# Designing a nanobody against a bacterial carboxypeptidase regulatory-like domain-containing protein

Target sequence: MRNVVFAIAILILAACSPNTPTPANSGIEGQVFIGPMCPVVREGEECPDEPYQAALTVNSLTGERIVQVQTDEEGRFRIPLPPGEYILHPESPNRLPFAGDQTVTVVEGSFTQVTVNYDSGIR

Starting nanobody, numbered sequentially rather than by an antibody scheme: QVQLVESGGGLVQAGGSLRLSCAASGFTISNLNVYWYRQAPGKEREWVAAINDRGGKKEYADSVKGRFTISRDNAKNTVYLQMNSLKPEDTAVYYCYVNRRGDYWGQGTQVTVSA

A model of the two together, with the target as the first chain:
């Protein structure tokens, strides 16, 4: 006859699972527009800016490229980034349309809202 | 609550100088392109100058290039138009303009240049 042995172990508190990264609790988000969309004239005629699909490049303050995104067709974007300071660089394929760089501060736990306004060159 | 207010217009003799200001309230202009336009009596409004965000790019109409300088002070939420070597044909109402999800104009400031 042989006896059966039960060895039981243990498990413990492996709850030391680190705070390993939800990838995206901070970053930059917003929308890109372009205007003016017609020669600016007077009298109640509205010529509002329009959503604009663009490429946006995020650089470090020292100029190193971090990421590039395309907006959707309505100019919307969402760029997950760790907390820090960044340069948001809108790409300009020609001299116009043009939008200038923005320095953006990203804080933990939120997305910084940014609007990008391209100059269409229409006068 | 969103407002652009021009100031600094007046009467000046030809060859003189004026500095126009465009102060914004209810919104921040540092990330916006800001434009100066002018309208002389009986004429259509015409573009004069532009400054894009943060002041990186400045553009001028040919008729004012070399005489007018656009600038901004983002700490004061204000854009300026320095007008030098003024001529009678510069006589107009001057407007600042921003396209910020709609057309925003100031009330205008009169500039009159006498011969």
């Amino acid at each position: 006859m042989r006896n059966v042995v039960f060895a039981i172990a243990i498990l413990i508190l492996a709850a030391c699972s680190p705070n390993t990264p939800t990838p995206a609790n901070s970053g930059i988000e917003g929308q890109v527009f372009i205007g003016p969309m017609c020669p600016v004239v007077r009298e109640g005629e509205e010529c509002p800016d329009e959503p604009y699909q663009a490429a946006l490049t995020v650089n470090s303050l020292t100029g190193e490229r971090i990421v590039q995104v395309q907006t959707d067709e309505e100019g919307r974007f969402r760029i997950p980034l760790p907390p820090g300071e960044y340069i948001l660089h809108p790409e300009s394929p020609n001299r116009l349309p043009f939008a200038g760089d923005q320095t953006v501060t990203v804080v933990e736990g939120s997305f910084t809202q940014v609007t990008v306004n391209y100059d269409s060159g229409i006068r | 609550q969103v407002q652009l207010v021009e100031s600094g217009g007046g009467l000046v003799q030809a060859g003189g100088s004026l500095r126009l200001s465009c102060a914004a309230s209810g919104f921040t202009i540092s990330n916006l392109n800001v434009y100066w336009y002018r309208q002389a009596p009986g004429k259509e409004r015409e573009w004069v100058a532009a400054i894009n965000d943060r002041g990186g790019k400045k553009e001028y109409a040919d008729s004012v290039k070399g005489r007018f300088t656009i600038s901004r002070d983002n700490a004061k939420n204000t854009v300026y138009l320095q007008m030098n070597s003024l001529k009678p044909e510069d006589t107009a109402v001057y407007y600042c303009y921003v396209n910020r999800r709609g057309d925003y104009w100031g009330q205008g400031t009169q500039v009159t240049v006498s011969a």

Nothing here was tested at the bench: the structures and all effects on binding are a model's predictions.

## R54G

In the binder's CDR2, R54 only grazes the target's D101 and T103. What happens if its side chain is removed?

The predicted effect is positive, and this mutant becomes the working design. G54 lies lightly against the target's G100 and D101, while the binder's E59 gains a salt bridge to target R95. The arginine may have been crowding a loop that sits better without it.

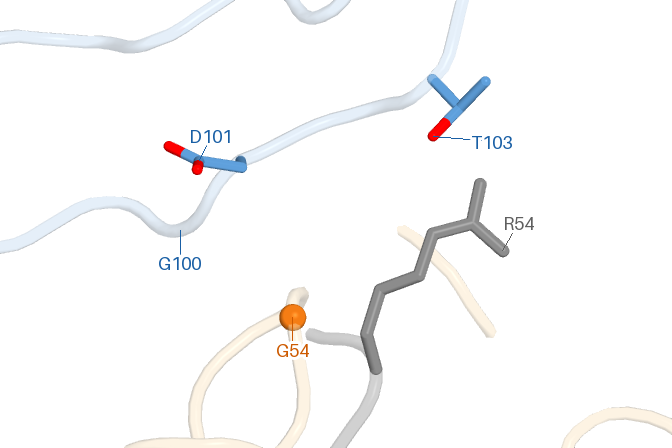
R54G beside target G100, D101 and T103, with the old side chain in gray, the new one in orange and target residues in blue. Throughout, dashed lines are the polar contacts of just the one model drawn; a bond that most other predictions lack is treated as absent in the text.

## Y35H and R101F

The binder's Y35, in CDR1, rests on target P36, D119 and R123 and hydrogen-bonds to D119. Its R101, in CDR3, lies against target F33, with a backbone hydrogen bond to D49. Can histidine and phenylalanine take over?

The pair is predicted to be damaging, and the working design stays. No reliable binding pose emerges. Histidine may be too short to replace tyrosine's hydroxyl, though either substitution could be responsible.

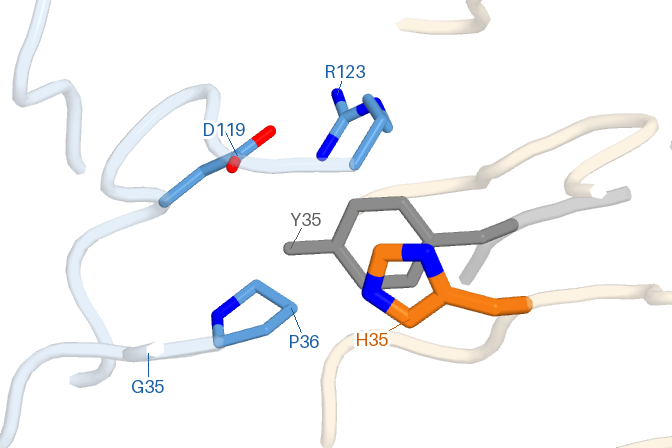
Y35H with target G35, P36, D119 and R123.

## N33D, Y35F, E59V and D103E

The binder's N33 bonds to the backbone of target N117 and, like Y35, touches D119. Its E59 pairs with target R95 and R123, and its D103 bonds to the backbone of C47. How does changing all four play out?

The predicted effect is strongly negative, with no dependable pose, and the mutant is dropped. Plausibly, D33 repels the target's D119, F35 cannot hydrogen-bond to it, and V59 gives up the salt bridges, but these costs cannot be separated.

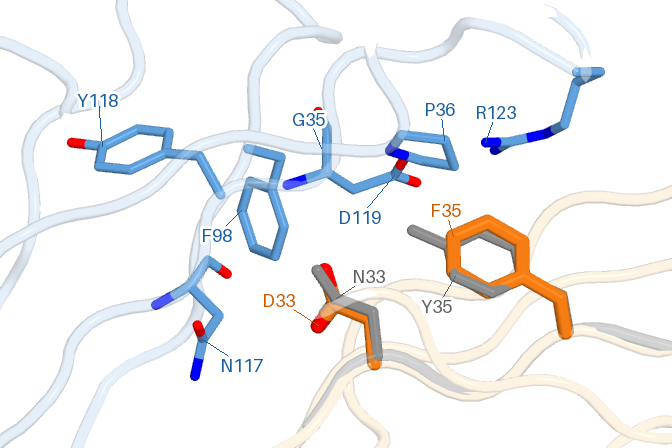
Y35F and N33D laid onto the earlier design's pose, near target P36, N117, D119 and R123.

## D53S

D53, in the binder's CDR2, hydrogen-bonds to the backbone of target G100. What would a smaller, neutral serine do?

It is predicted to be advantageous and is kept. S53 makes the same bond, so the contacts do not explain the gain. Shedding a negative charge near the target's D101 may help.

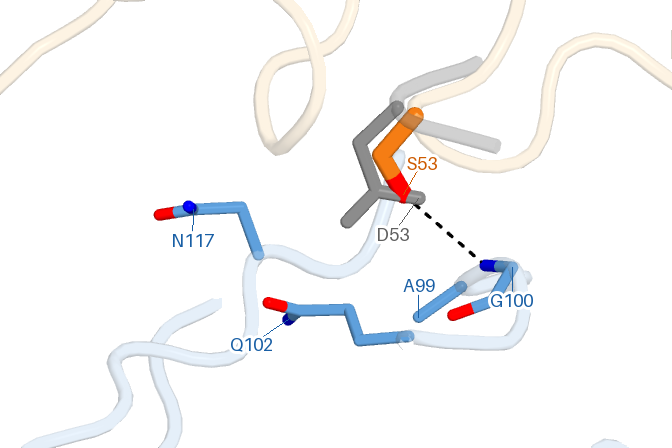
D53S with target A99, G100, Q102 and N117.

## N33Q

The binder's N33 bonds to the backbone of target N117 and sits against D119. Glutamine offers the same amide, one carbon farther out. Does that length matter?

This substitution is predicted to be severely damaging and is discarded. The model cannot place the binder with confidence. Because the chemistry is unchanged, the likely lesson is geometric: a backbone partner has little freedom to move, and asparagine seems to have just the reach required.

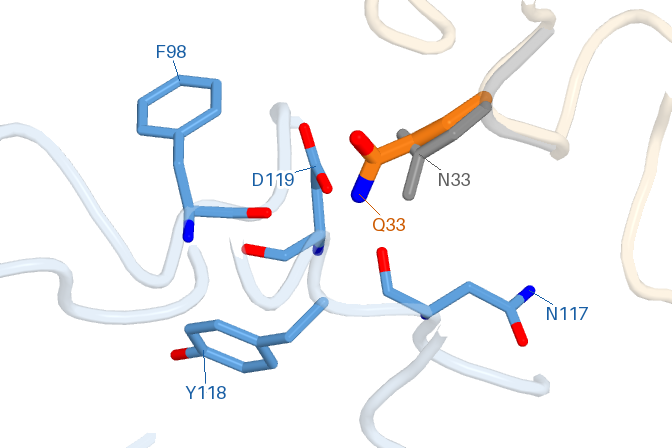
N33Q laid onto the earlier design's pose, among target F98, N117, Y118 and D119.

## N31V, N33K, Y35L and N52Q

In the binder's CDR1, the N31 backbone and N33 bond to target N117, and Y35 bonds to D119. In CDR2, N52 leans on target F98. What comes of replacing them together?

A large negative effect is predicted, and the working design is unchanged. With the pose uncertain, there are no new contacts to interpret. Losing N33 could be enough, given the glutamine result, so little can be concluded about the other positions.

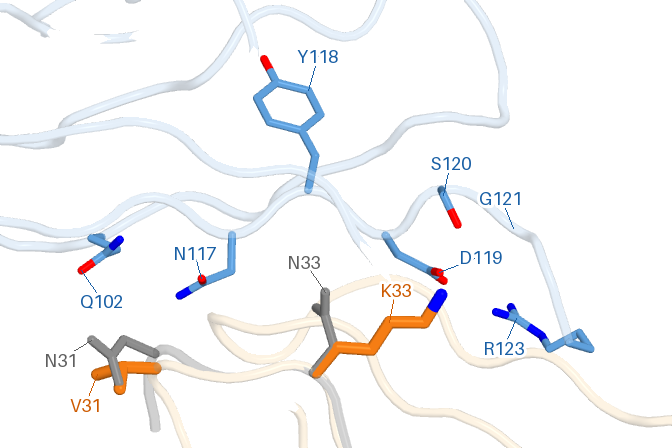
N31V and N33K laid onto the earlier design's pose, near target Q102, N117, D119 and R123.

## N33D, Y35K, E59P and D103N

The binder's N33 and Y35 hold target N117 and D119, its E59 pairs with R95 and R123, and its D103 now just brushes E45. Could a lysine at binder position 35 pair with D119 in this new combination?

The mutant is predicted to be highly damaging and is set aside. No trustworthy pose supports such a pairing. Aspartate lacks asparagine's hydrogen-bond donor, and proline may distort the binder's strand, but neither is tested alone.

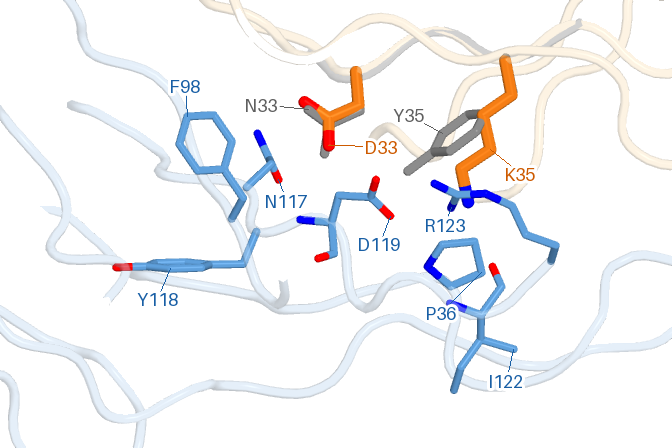
Y35K and N33D laid onto the earlier design's pose, near target P36, N117, D119 and R123.

## L32N and N52L

The binder's L32 hardly reaches target N117, while its N52 rests on F98. What if the two trade residue types?

The predicted effect is positive, and both substitutions carry forward. N32 hydrogen-bonds to target N117, and L52 covers D119 as well as F98. The binder's N31 trades its bond to N117 for contact with Q102, and its R45 loses a salt bridge to target E43. Matching amide to amide and leucine to an aromatic ring probably helps, though the credit is shared.

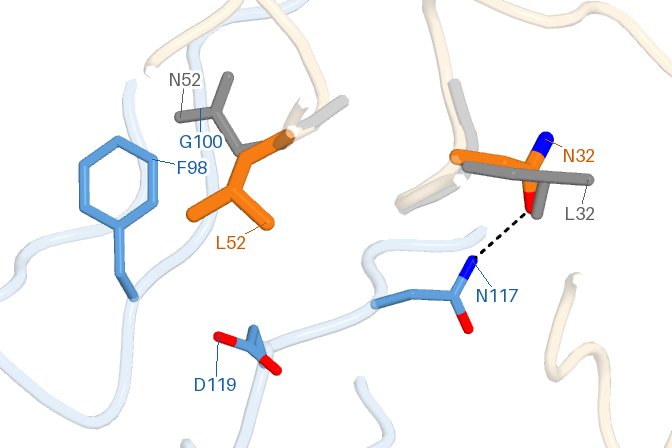
N52L and L32N with target F98, G100, N117 and D119.

## R101Q

The binder's R101 lies on target F33 and bonds to D49 through its backbone. Does this position need a positive charge?

Glutamine is predicted to be advantageous and joins the working design. Q101 keeps both interactions, which suggests that the charge is dispensable. The contacts leave the improvement itself unexplained.

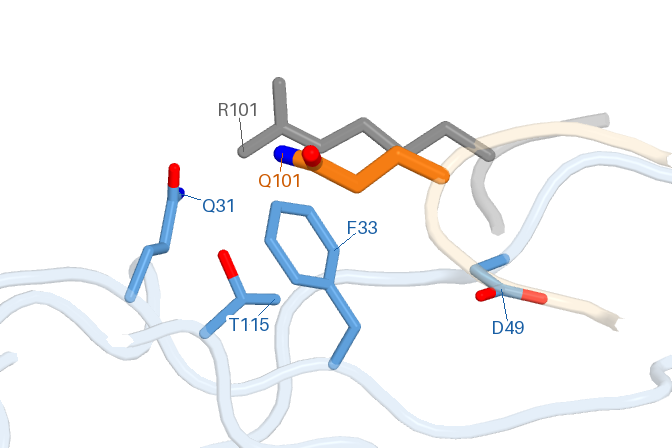
R101Q with target Q31, F33, D49 and T115.

## S53Q and G102V

The binder's S53 bonds to the backbone of target G100, and its G102, in CDR3, has no lasting contact. What does adding bulk at both do?

Together they have a positive predicted effect and are adopted. Q53 lies against target Q102 and N117 and bonds to the backbone of T115 and N117, while V102 merely skims E46. The binder's N32 and Q101 lose hydrogen bonds, but its N31 and G55 gain them. Glutamine's reach may account for the gain, although valine could contribute by stiffening CDR3.

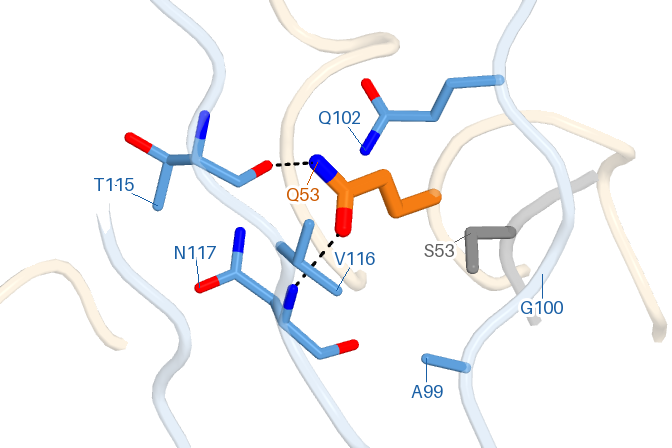
S53Q with target G100, Q102, T115 and N117.

## S30E, L52Y, Q53S and N99T

The binder's S30 has no regular partner, L52 covers target F98 and D119, and Q53 bonds to the backbone of T115 and N117. In CDR3, the binder's N99 bonds to target D49 and the backbone of C47. How do these four substitutions fare together?

The combination is predicted to be advantageous and becomes the working design. Y52 keeps leucine's packing and adds a hydrogen bond to target D119. T99 retains a bond to D49 and nestles against target G35 and P36. S53 returns to target G100, the binder's N32 regains its bond to N117, and E30 makes no steady contact. Tyrosine and threonine each combine packing with a hydroxyl, a plausible but unisolated source of the gain.

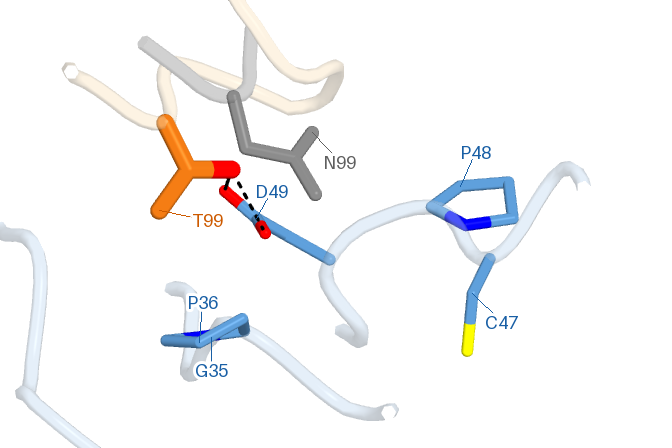
N99T with target G35, P36, C47, P48 and D49.

## Y52T

The binder's Y52 spans target F98 and D119 and hydrogen-bonds to the latter. Can threonine's hydroxyl serve instead?

The predicted effect is negative, so tyrosine stays. T52 touches only F98. Nearby, the binder's S53 stops packing on target G100, and G54 loses a backbone bond to target D101. Threonine is probably too short to bridge the site and steady the loop.

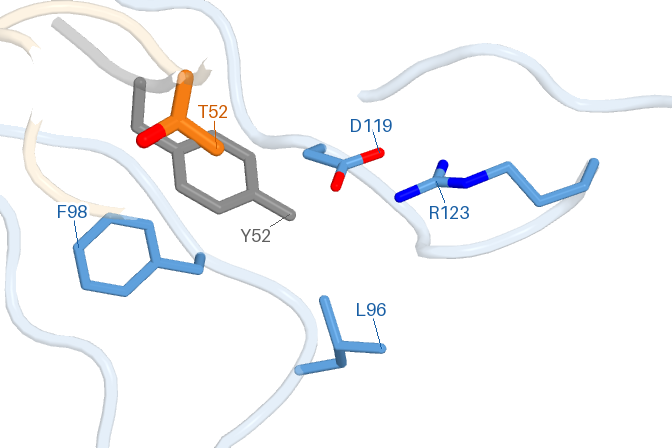
Y52T with target L96, F98, D119 and R123.

## N31R and Y52A

The binder's N31 rests against target Q102, while Y52 engages F98 and D119. What follows from enlarging the first and trimming the second?

This mutant is predicted to be very damaging and is not kept. R31 adds hydrogen bonds to target Q102 and the backbone of T103, but A52 reaches only F98, and CDR2 loses the same contacts as with threonine. The new bonds apparently cannot repay the loss of the ring, though arginine may carry a cost of its own.

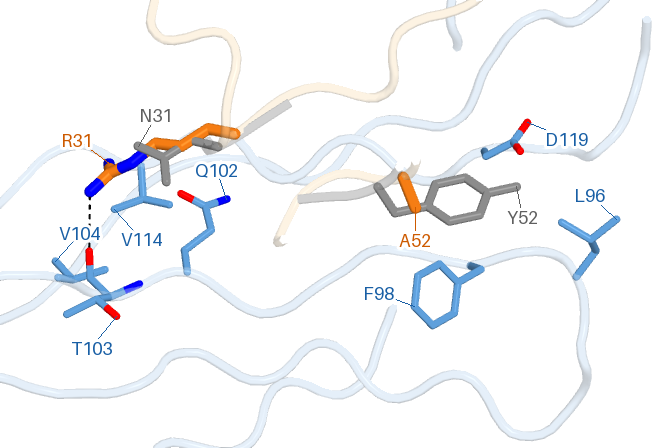
N31R and Y52A with target F98, Q102, T103 and D119.

## G54Q, Y97F, T99I and Q101L

The binder's G54 bonds backbone to backbone with target D101. In CDR3, Y97 touches target V40, T99 meets G35, P36 and D49, and Q101 engages F33 and D49. What does a more hydrophobic CDR3 do, along with a side chain at position 54?

The predicted effect is sharply negative, and the working design stands. Q54 touches target Q102 but lacks the backbone bond. F97 lets go of V40, I99 only packs on D49, and L101 barely reaches it. The binder's N32 and Y35 also lose their hydrogen bonds. Nonpolar groups probably suit the charged D49 poorly, but the blame cannot be apportioned.

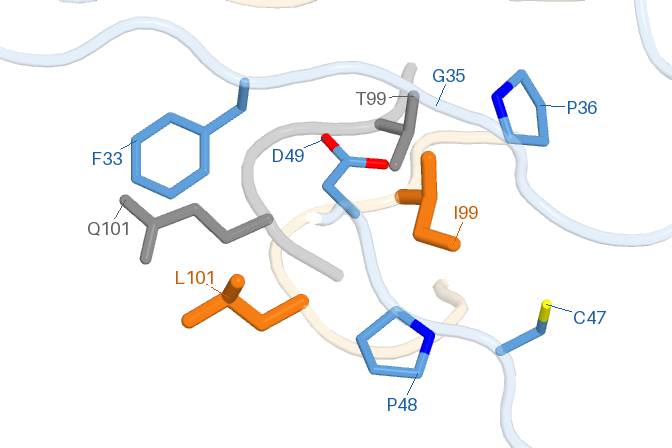
T99I and Q101L with target F33, G35, P36 and D49.

## T99I

The binder's T99 fits against target G35 and P36 and hydrogen-bonds to D49. What does isoleucine, also branched, do on its own?

It is predicted to be damaging, and threonine is retained. I99 still touches P36 and D49 but loses G35 and the hydrogen bond. The aspartate seems to need a polar partner, as both asparagine and threonine provided.

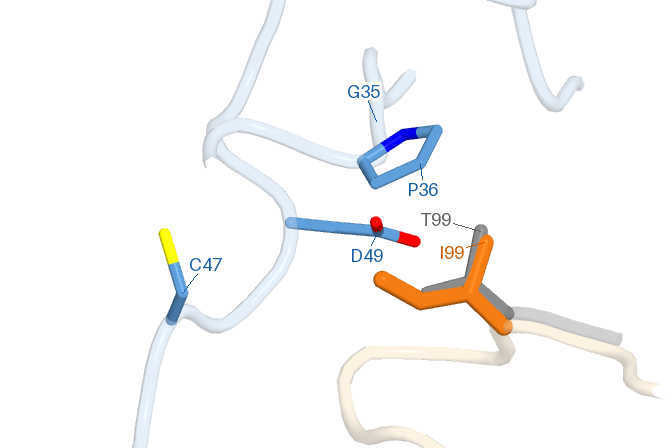
T99I with target G35, P36, C47 and D49.

## G54Y

The binder's G54 meets target D101 through a backbone hydrogen bond. What would a tyrosine bring here?

The predicted effect is strongly negative, so glycine remains. Y54 packs on target D101 and Q102 and bonds to Q102, yet the backbone bond disappears, as does the bond from binder N32 to target N117. Together with the arginine and glutamine results, this suggests that a bulky side chain keeps the loop from seating closely.

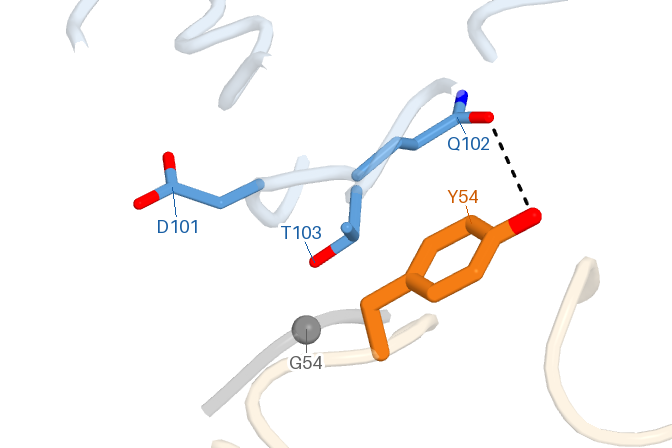
G54Y with target D101, Q102 and T103.

## The final design and what the target wants

The best design comes from the S30E, L52Y, Q53S and N99T mutant: QVQLVESGGGLVQAGGSLRLSCAASGFTIENNNVYWYRQAPGKEREWVAAIYSGGGKKEYADSVKGRFTISRDNAKNTVYLQMNSLKPEDTAVYYCYVTRQVDYWGQGTQVTVSA

It differs from the start by S30E, L32N, N52Y, D53S, R54G, N99T, R101Q and G102V. Its predicted binding is far better, and the interface is modelled with confidence.

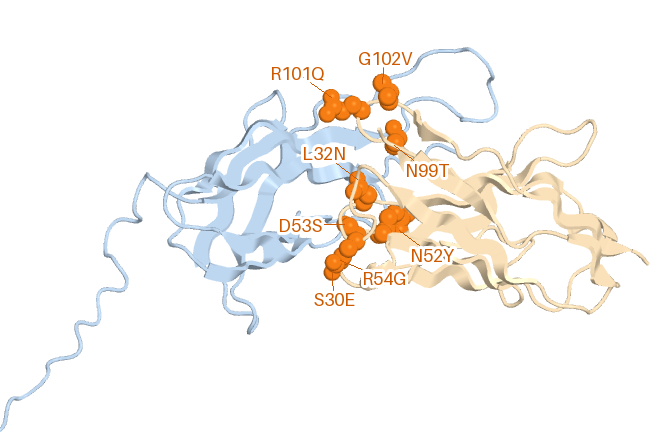
The final complex, with the target in pale blue, the binder in pale orange and side chains that differ from the start as orange spheres.

Around the target's N117 and D119, the predictions favor short amides at binder positions 32 and 33 and tyrosines at 35 and 52, both bonding to D119. Y52 also covers target F98. Every mutant that replaces N33 or Y35 loses a reliable pose, although only N33 is changed alone.

Along the target's G100 and D101, they favor a neutral polar residue at binder position 53 and glycine at 54. At the target's D49, they favor a small hydrogen-bonding residue at binder position 99, with glutamine at 101 resting on target F33. Around this core, the binder's Y37, Y97 and W105 cover target V40, its W47 lies on R123, and its E59 pairs with R95.

The predictions argue against lengthening the binder's N33, shrinking Y52, adding bulk at 54 or making 99 nonpolar. They favor side chains that preserve the close fit of neighboring residues over those that simply add contacts of their own.